Substitutions in a minibinder against a phasin domain-containing protein

The binder covered a mostly helical surface of the target, a phasin domain-containing protein. This surface is rich in leucine, valine and alanine, interspersed with polar and charged side chains, and has a short loop at one end.

Target sequence: MTEDGRRFEIPKDMRAMAEAGFDQARQTLEKFLAGAEATAGSLEERGATVRAGAKDIGVKVLSYAEKNVQSSLDYAQSLVHAKDLPEVLKLHSEFIQGQMRSLAEQASEMGQTISRAAFDATKPKS

Starting binder, 66 residues forming two helices: SSPPSQRAKREIIVAALAGARAAGEAALAALAPIDPEAHEEVRRRMREFDRRSEEILRELREEERQ

Backbone model:
């Protein structure tokens, strides 16, 4: 009987891991959005350069959000037809690995984008 | 009543959809000061996300009843 209880706890751990992964992705996206808002609020003197940098960051944030949303919808759809617990675990593992890979790529690209925007905002206009 | 694996599957699907929605709402909030036209586009995409989420949940309920 305890084996049945432990097996039922495995799905609970999967839910917690999925929630933690989505929380991490959300927090990462919120950091990018905070960077975009800070860039948009910069000085008027450098306004055109700063607004261009903020728009580039915003476009990337939108693209990342759309990709993440699409991945989540596809994952949810794939789980609907999963027949047993091993299939659910496989799809979940694949989703988490894909999400971690995507977040790493997005963080790297956004880091470069933010650095370029900051560099451009500090350059002499003349 | 549903088997335990089906309940776990439902909980994971609901969490995935809720997390994705929260990410979309965060993007919506940030775009307003940057690009109002993109903000309106994200609002439209959020309505589409809600429609698709309801379809997924409807399909899940049908699967659970079989």
């Amino acid at each position: 009987m305890t084996e049945d209880g432990r097996r039922f706890e495995i799905p609970k751990d999967m839910r917690a891991m999925a929630e933690a992964g989505f929380d991490q992705a959300r927090q990462t996206l919120e950091k990018f959005l905070a960077g975009a808002e800070a860039t948009a609020g910069s000085l008027e003197e450098r306004g055109a350069t700063v607004r261009a940098g903020a728009k580039d960051i915003g476009v990337k944030v939108l693209s990342y959000a759309e990709k993440n949303v699409q991945s989540s919808l596809d994952y949810a759809q794939s789980l609907v037809h999963a027949k047993d617990l091993p299939e659910v675990l496989k799809l979940h593992s694949e989703f988490i690995q894909g999400q971690m890979r995507s977040l790493a790529e997005q963080a790297s690209e956004m880091g470069q984008t933010i650095s370029r925007a900051a560099f451009d905002a500090t350059k002499p206009k003349s | 009543s549903s088997p335990p694996s089906q309940r776990a599957k439902r909980e994971i699907i609901v969490a995935a959809l809720a997390g994705a929605r929260a990410a979309g709402e965060a993007a919506l909030a940030a775009l307003a000061p940057i690009d109002p036209e993109a903000h309106e586009e994200v609002r439209r995409r959020m309505r589409e996300f809600d429609r698709r989420s309801e379809e997924i949940l409807r399909e899940l309920r049908e699967e659970e009843r079989q």

All structures and binding outcomes here are predictions, with no experimental measurements behind them. Each variant was made from, and compared with, the baseline, meaning the best design up to that point.

The A23R variant was predicted to gain a great deal of affinity and became the baseline. In the binder's first helix, Ala23 had only grazed target Leu29 and Ala65. Arginine reached target Ala18 and hydrogen-bonded to Asn68, suggesting that a long polar side chain suited this spot. The pose also shifted, bringing binder Leu31 against target Val61, so the benefit may not have been purely local.

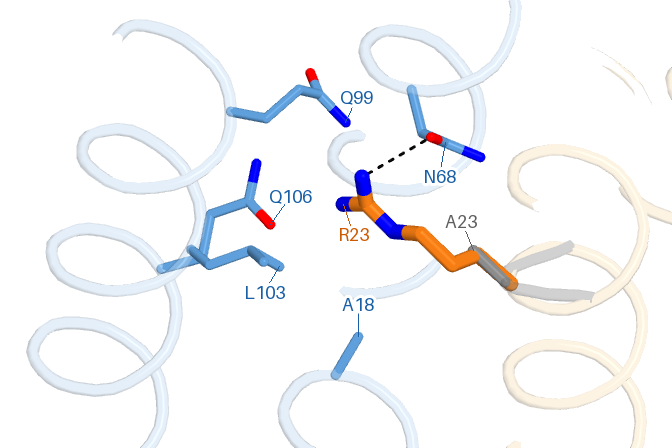
A23R with the old binder overlaid on the new pose: old side chain gray, new one orange, and target Ala18, Asn68 and Gln99 blue. These views use one predicted model apiece and draw its polar contacts as dashes; the discussion ignores those that don't recur across predictions.

The K9A+A38S+E59K variant, modelled with the target, was seemingly a far weaker binder. It could not be placed reliably. Binder Lys9 had hydrogen-bonded to the backbone of target Val80 and Ala82, and binder Glu59 to target His81. Losing those bonds was a plausible cause, though no substitution was isolated.

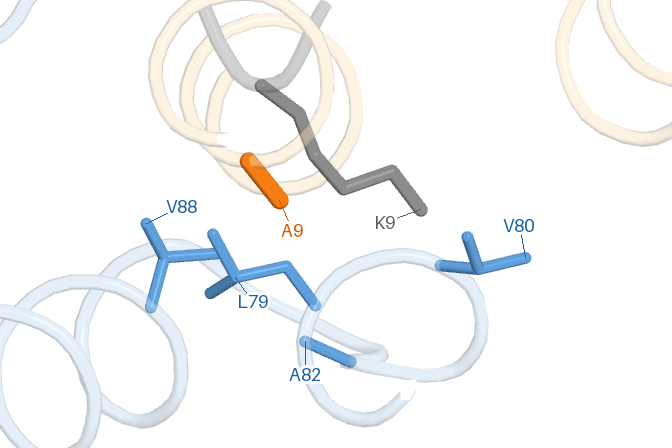
K9A overlaid on the baseline pose, with target Leu79, Val80, Ala82 and Val88.

The S5Q variant's predicted binding paralleled the baseline, which was kept. Neither serine nor glutamine at this early first-helix position held a steady contact with the target.

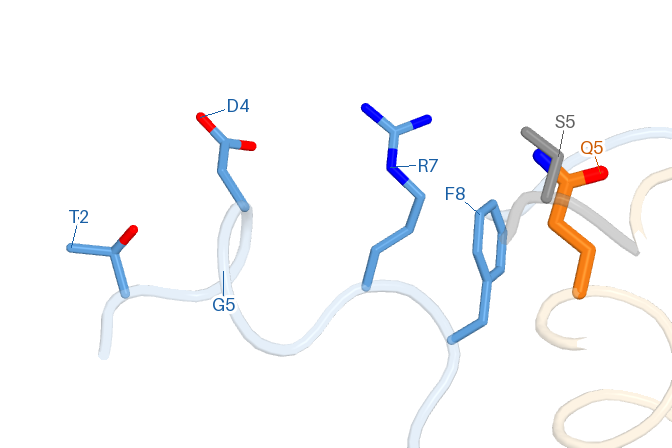
S5Q with target Asp4, Arg7 and Phe8.

I12L was evaluated for its effect on binding, and the computed call was favorable. In the first helix, isoleucine had rested against target Phe8, Tyr75 and Leu79, whereas leucine reached His92. Binder Ser5, Lys9 and Ile13 also gained contacts, although Glu59 lost some. Moving the branch point away from the backbone may have seated this helix better. I12L was carried forward.

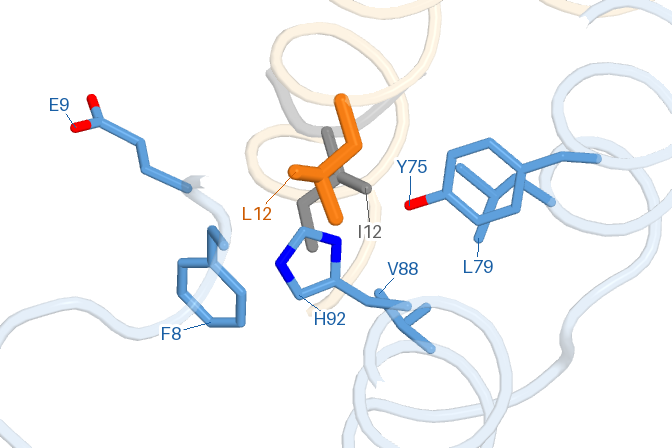
I12L with target Phe8, Tyr75, Leu79 and His92.

S5V versus the baseline was predicted to be equivalent, and was not retained. Valine touched target Asp84 and Leu85 just as serine had, so its extra hydrophobicity apparently added little.

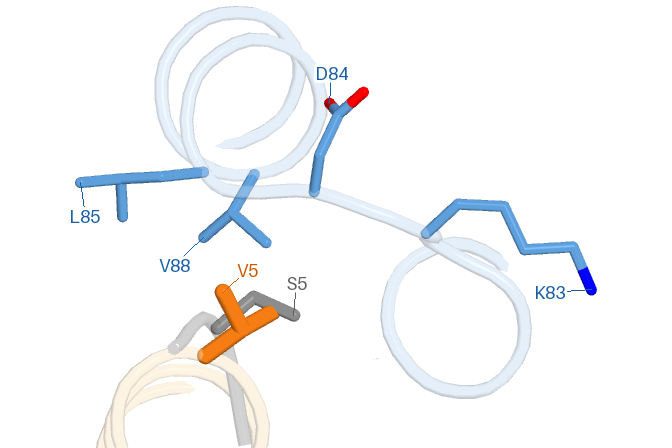
S5V with target Asp84 and Leu85.

The Q6R+D50T+R52L variant was predicted to lose affinity. Binder positions 6 and 50 had no steady target partner before or after, and position 52 stayed against target Leu73. Binder Glu59 lost its hydrogen bond to target Gln77, but the contacts did not single out a responsible substitution.

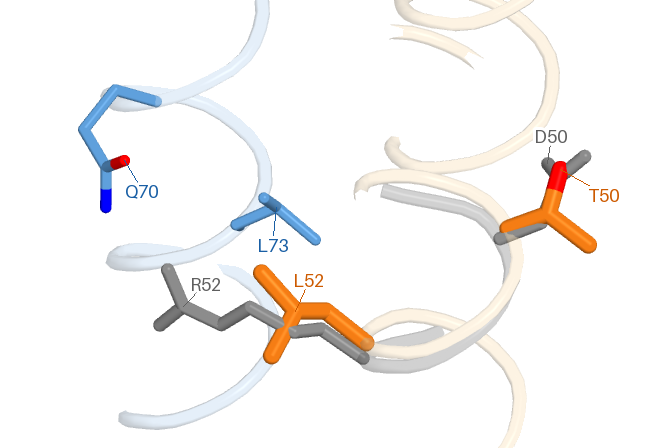
R52L and D50T with target Gln70 and Leu73.

The L12S+L31A+E63M variant, modelled in the complex, appeared to bind far more weakly. Binder Ser12 no longer reached target His92, and binder Ala31 traded target Gly58 and Val61 for Leu62. Binder Met63 met target Val80. Shortening two interface leucines probably cost more hydrophobic contact than methionine restored.

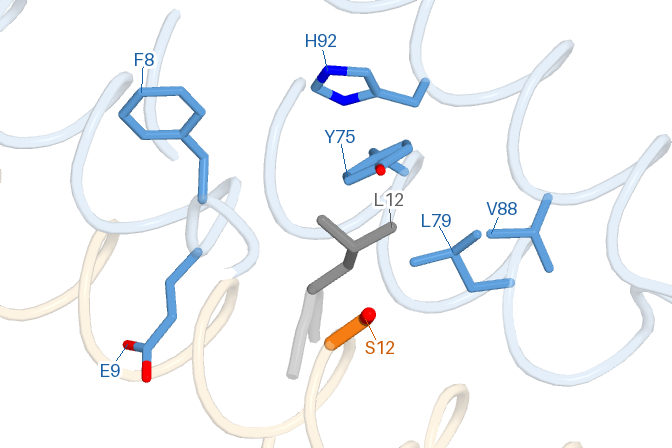
L12S with target Tyr75, Leu79 and His92.

The A26Y variant's computed binding matched the baseline, which stood. The first-helix tyrosine kept alanine's contact with target Phe22 and added Glu19. There seemed to be room for a ring here but no reward for one.

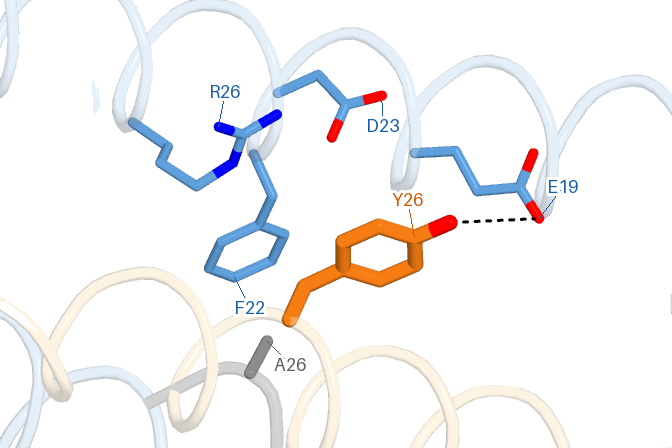
A26Y with target Glu19, Phe22 and Arg26.

L12R+I13M+A16M was evaluated next, and the prediction was strongly unfavorable. No dependable pose emerged. The three original residues had faced target Tyr75, Ala76, Leu79, Val80 and His92. Placing a charge in this largely nonpolar patch may have been costly, as may crowding by the methionines.

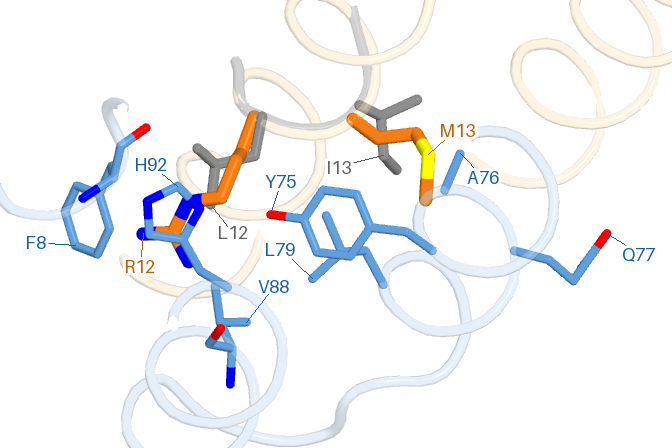
I13M and L12R overlaid on the baseline pose, with target Ala76, Leu79 and His92.

K9L versus the baseline was predicted to be weaker. Leucine still touched target Leu79, but lacked the amino group that had bonded to the backbone of target Val80 and Ala82. Binder Ser5, Leu12 and Ile13 lost contacts too, suggesting that lysine anchored this end of the helix.

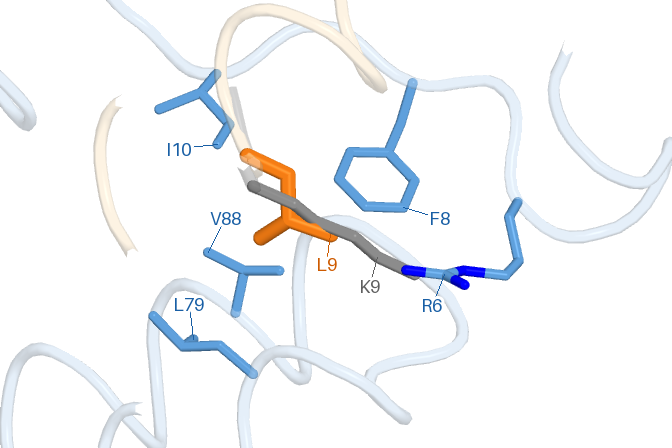
K9L with the old binder overlaid on the new pose, showing target Phe8, Leu79 and Val88.

The A8R+L12I+D35Y variant suffered a large loss of predicted affinity. Binder Arg8 met target Arg7, while the return to isoleucine gave up target His92. In the binder's loop, Tyr35 lay against target Lys55 and Gly58 but could not replace aspartate's salt bridge to Lys55. Undoing I12L probably contributed, and the lost charge pair may have too.

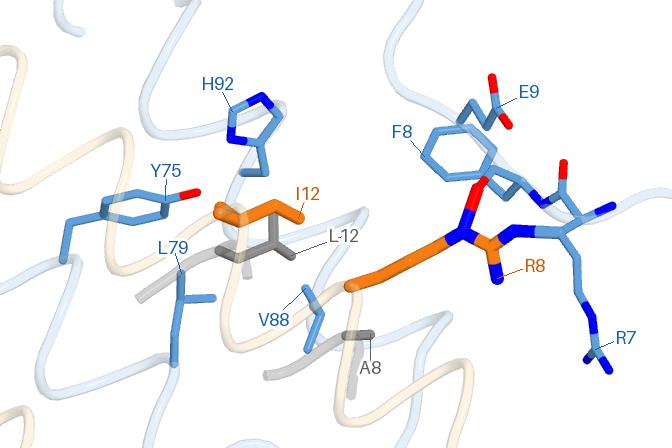
L12I and A8R with target Arg7, Leu79 and His92.

The S53Y variant, modelled with the target, was seemingly a much weaker binder. In the second helix, tyrosine pressed against target Leu73, which serine had only brushed. Binder Arg52 gained polar contacts, but binder Ser5 and Lys9 lost packing against the target's loop, and binder Glu37 lost a salt bridge to target Lys55. The bulky ring may have disturbed how the whole binder sat.

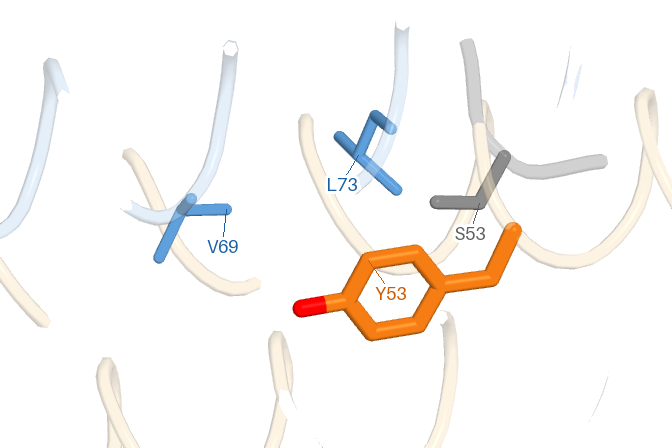
S53Y with target Val69 and Leu73.

The A8R variant's predicted binding was level with the baseline, and it was set aside. Arginine settled against target Leu85, which alanine had scarcely reached. This pointed to L12I and D35Y as the likelier sources of the loss in the earlier combination.

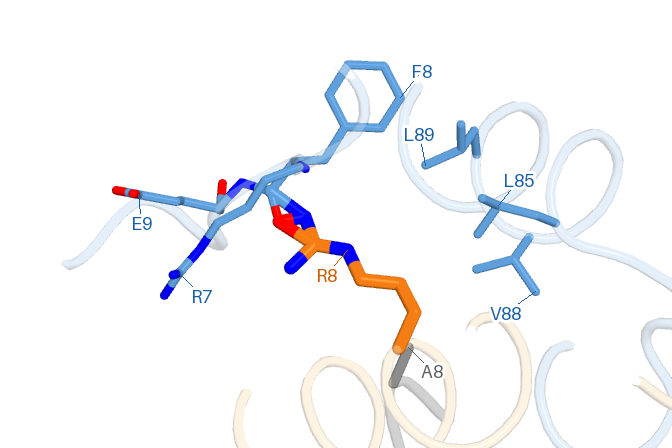
A8R with target Phe8, Leu85 and Val88.

K9S+L12K+L60F was assessed for binding, and the computed call was strongly unfavorable. Its placement was too uncertain to read contacts from. Serine was probably too short for the bonds that binder Lys9 had made to the target backbone, and binder Lys12 put a charge in leucine's place. The part played by L60F, near target Val80, was unresolved.

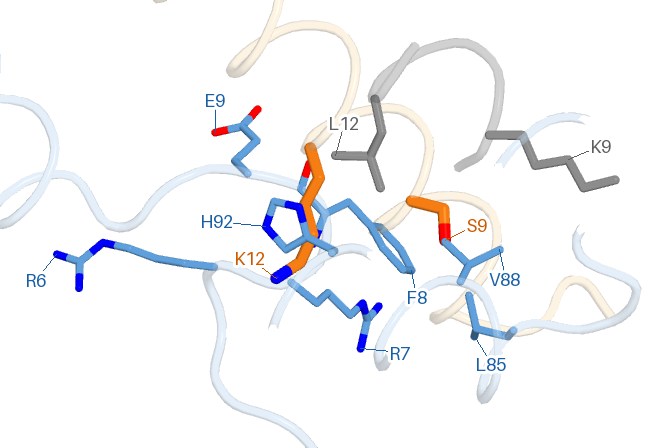
K9S and L12K overlaid on the baseline pose, with target Leu85, Val88 and His92.

E41R+V42L+E63Q versus the baseline was predicted to be stronger, and all three second-helix substitutions were carried forward. Binder position 41 stayed against target Leu62, while the larger Leu42 covered both target Leu62 and Ala65. Binder Gln63 hydrogen-bonded to the backbone of target Val80, which glutamate had hardly touched. Fuller packing and an amide able to donate a hydrogen bond were both plausible contributors.

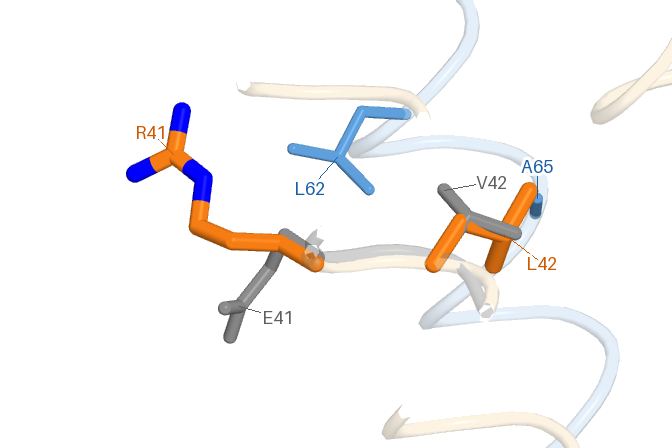
V42L and E41R with target Leu62 and Ala65.

The A30I+R41F+E59H variant kept the baseline's predicted affinity and was not adopted. Binder Ile30 engaged target Arg26 and Val61, and binder Phe41 remained on target Leu62. Binder His59 kept target Val80 but lacked glutamate's hydrogen bond to Gln77. Gains and losses may have cancelled.

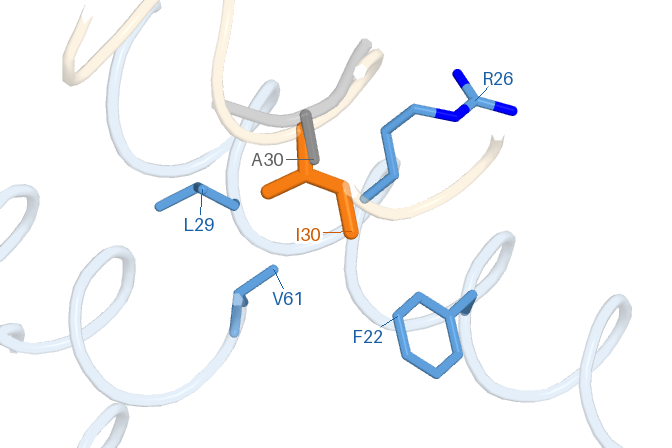
A30I with target Arg26, Leu29 and Val61.

The I56W variant, modelled in the complex, seemed no different as a binder, so isoleucine stayed. Tryptophan extended the contact from target Ala76 and Gln77 to Val80 and His81. Perhaps offsetting this, binder Ile13 and Leu17 lost contacts and binder Arg45 lost its salt bridge to target Glu66.

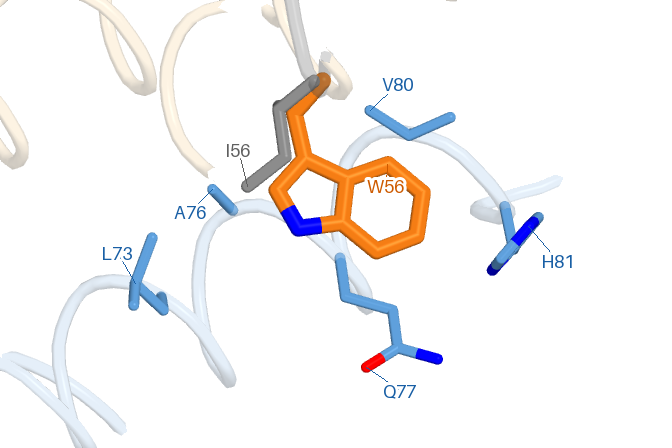
I56W with the old binder overlaid on the new pose, showing target Ala76, Gln77, Val80 and His81.

The R41E variant's predicted binding paralleled the baseline, which kept arginine. Glutamate still lay on target Leu62, despite the like charge of target Glu66 nearby. This reversal suggested that the earlier joint gain came from V42L, E63Q or both.

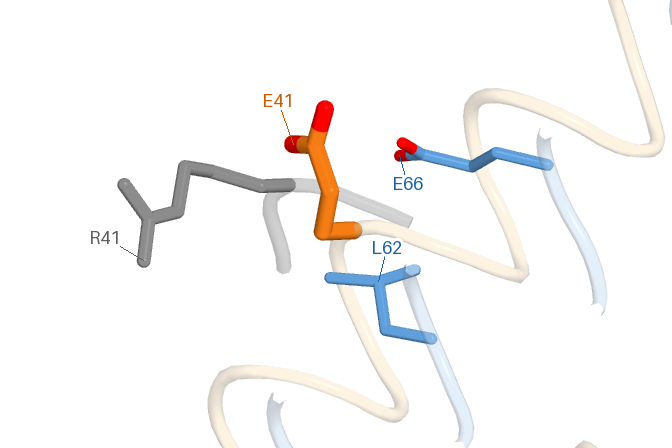
R41E with target Leu62 and Glu66.

A20S was evaluated for its effect on binding, and the computed call was neutral, leaving the baseline unchanged. Serine hydrogen-bonded to target Asn68 and Ser72, which alanine had only skimmed. Those bonds may merely have repaid the cost of taking the hydroxyl out of water.

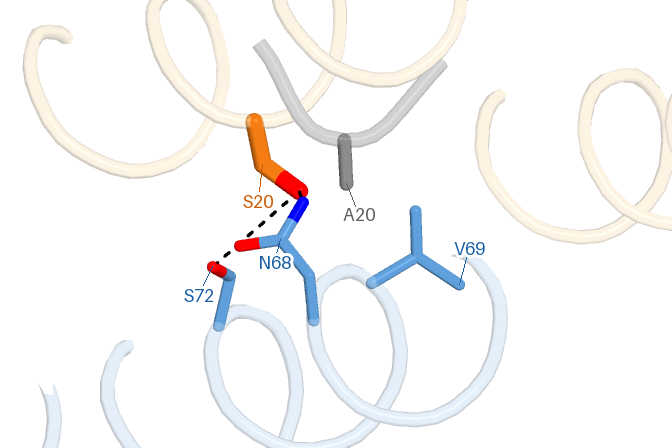
A20S with target Asn68, Val69 and Ser72.

The best design overall carried I12L+A23R+E41R+V42L+E63Q and was predicted to bind far better than the start, with a confidently modelled interface.

Final sequence: SSPPSQRAKRELIVAALAGARARGEAALAALAPIDPEAHERLRRRMREFDRRSEEILRELREQERQ

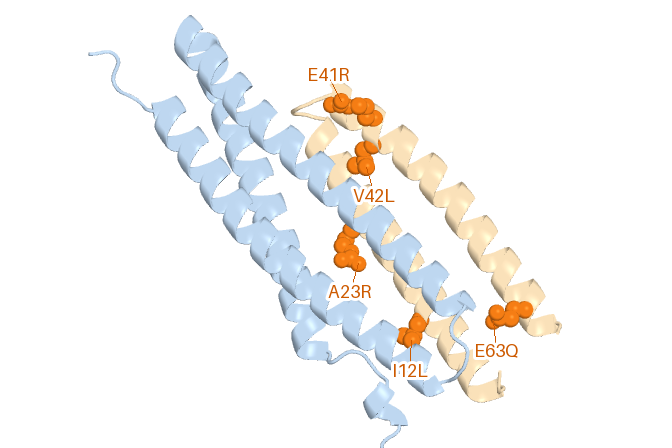
The final complex, with the target pale blue, the binder pale orange and side chains that differ from the start as orange spheres.

The predictions favored an aliphatic binding face held by a few polar anchors. On the binder's first helix, the clearest preferences were Lys9 for the backbone of target Val80 and Ala82, Leu12 for target Leu79 and His92, and the long Arg23 for target Asn68. On the second, Leu42 against target Leu62 and Ala65 and Gln63 at the target Val80 backbone were supported only jointly. Binder Ile13, Leu31, Phe49 and Ile56 supplied further hydrophobic contact, and binder Asp35 and Arg45 paired with target Lys55 and Glu66, though their individual contributions were not established.

The predictions disfavored leucine at binder position 9 and a bulky tyrosine at 53, along with every combination that put a small polar or charged residue at 12. The substitutions tried singly at binder positions 5, 8, 20, 26, 41 and 56 were tolerated without benefit, so added contact alone was a poor guide to predicted affinity.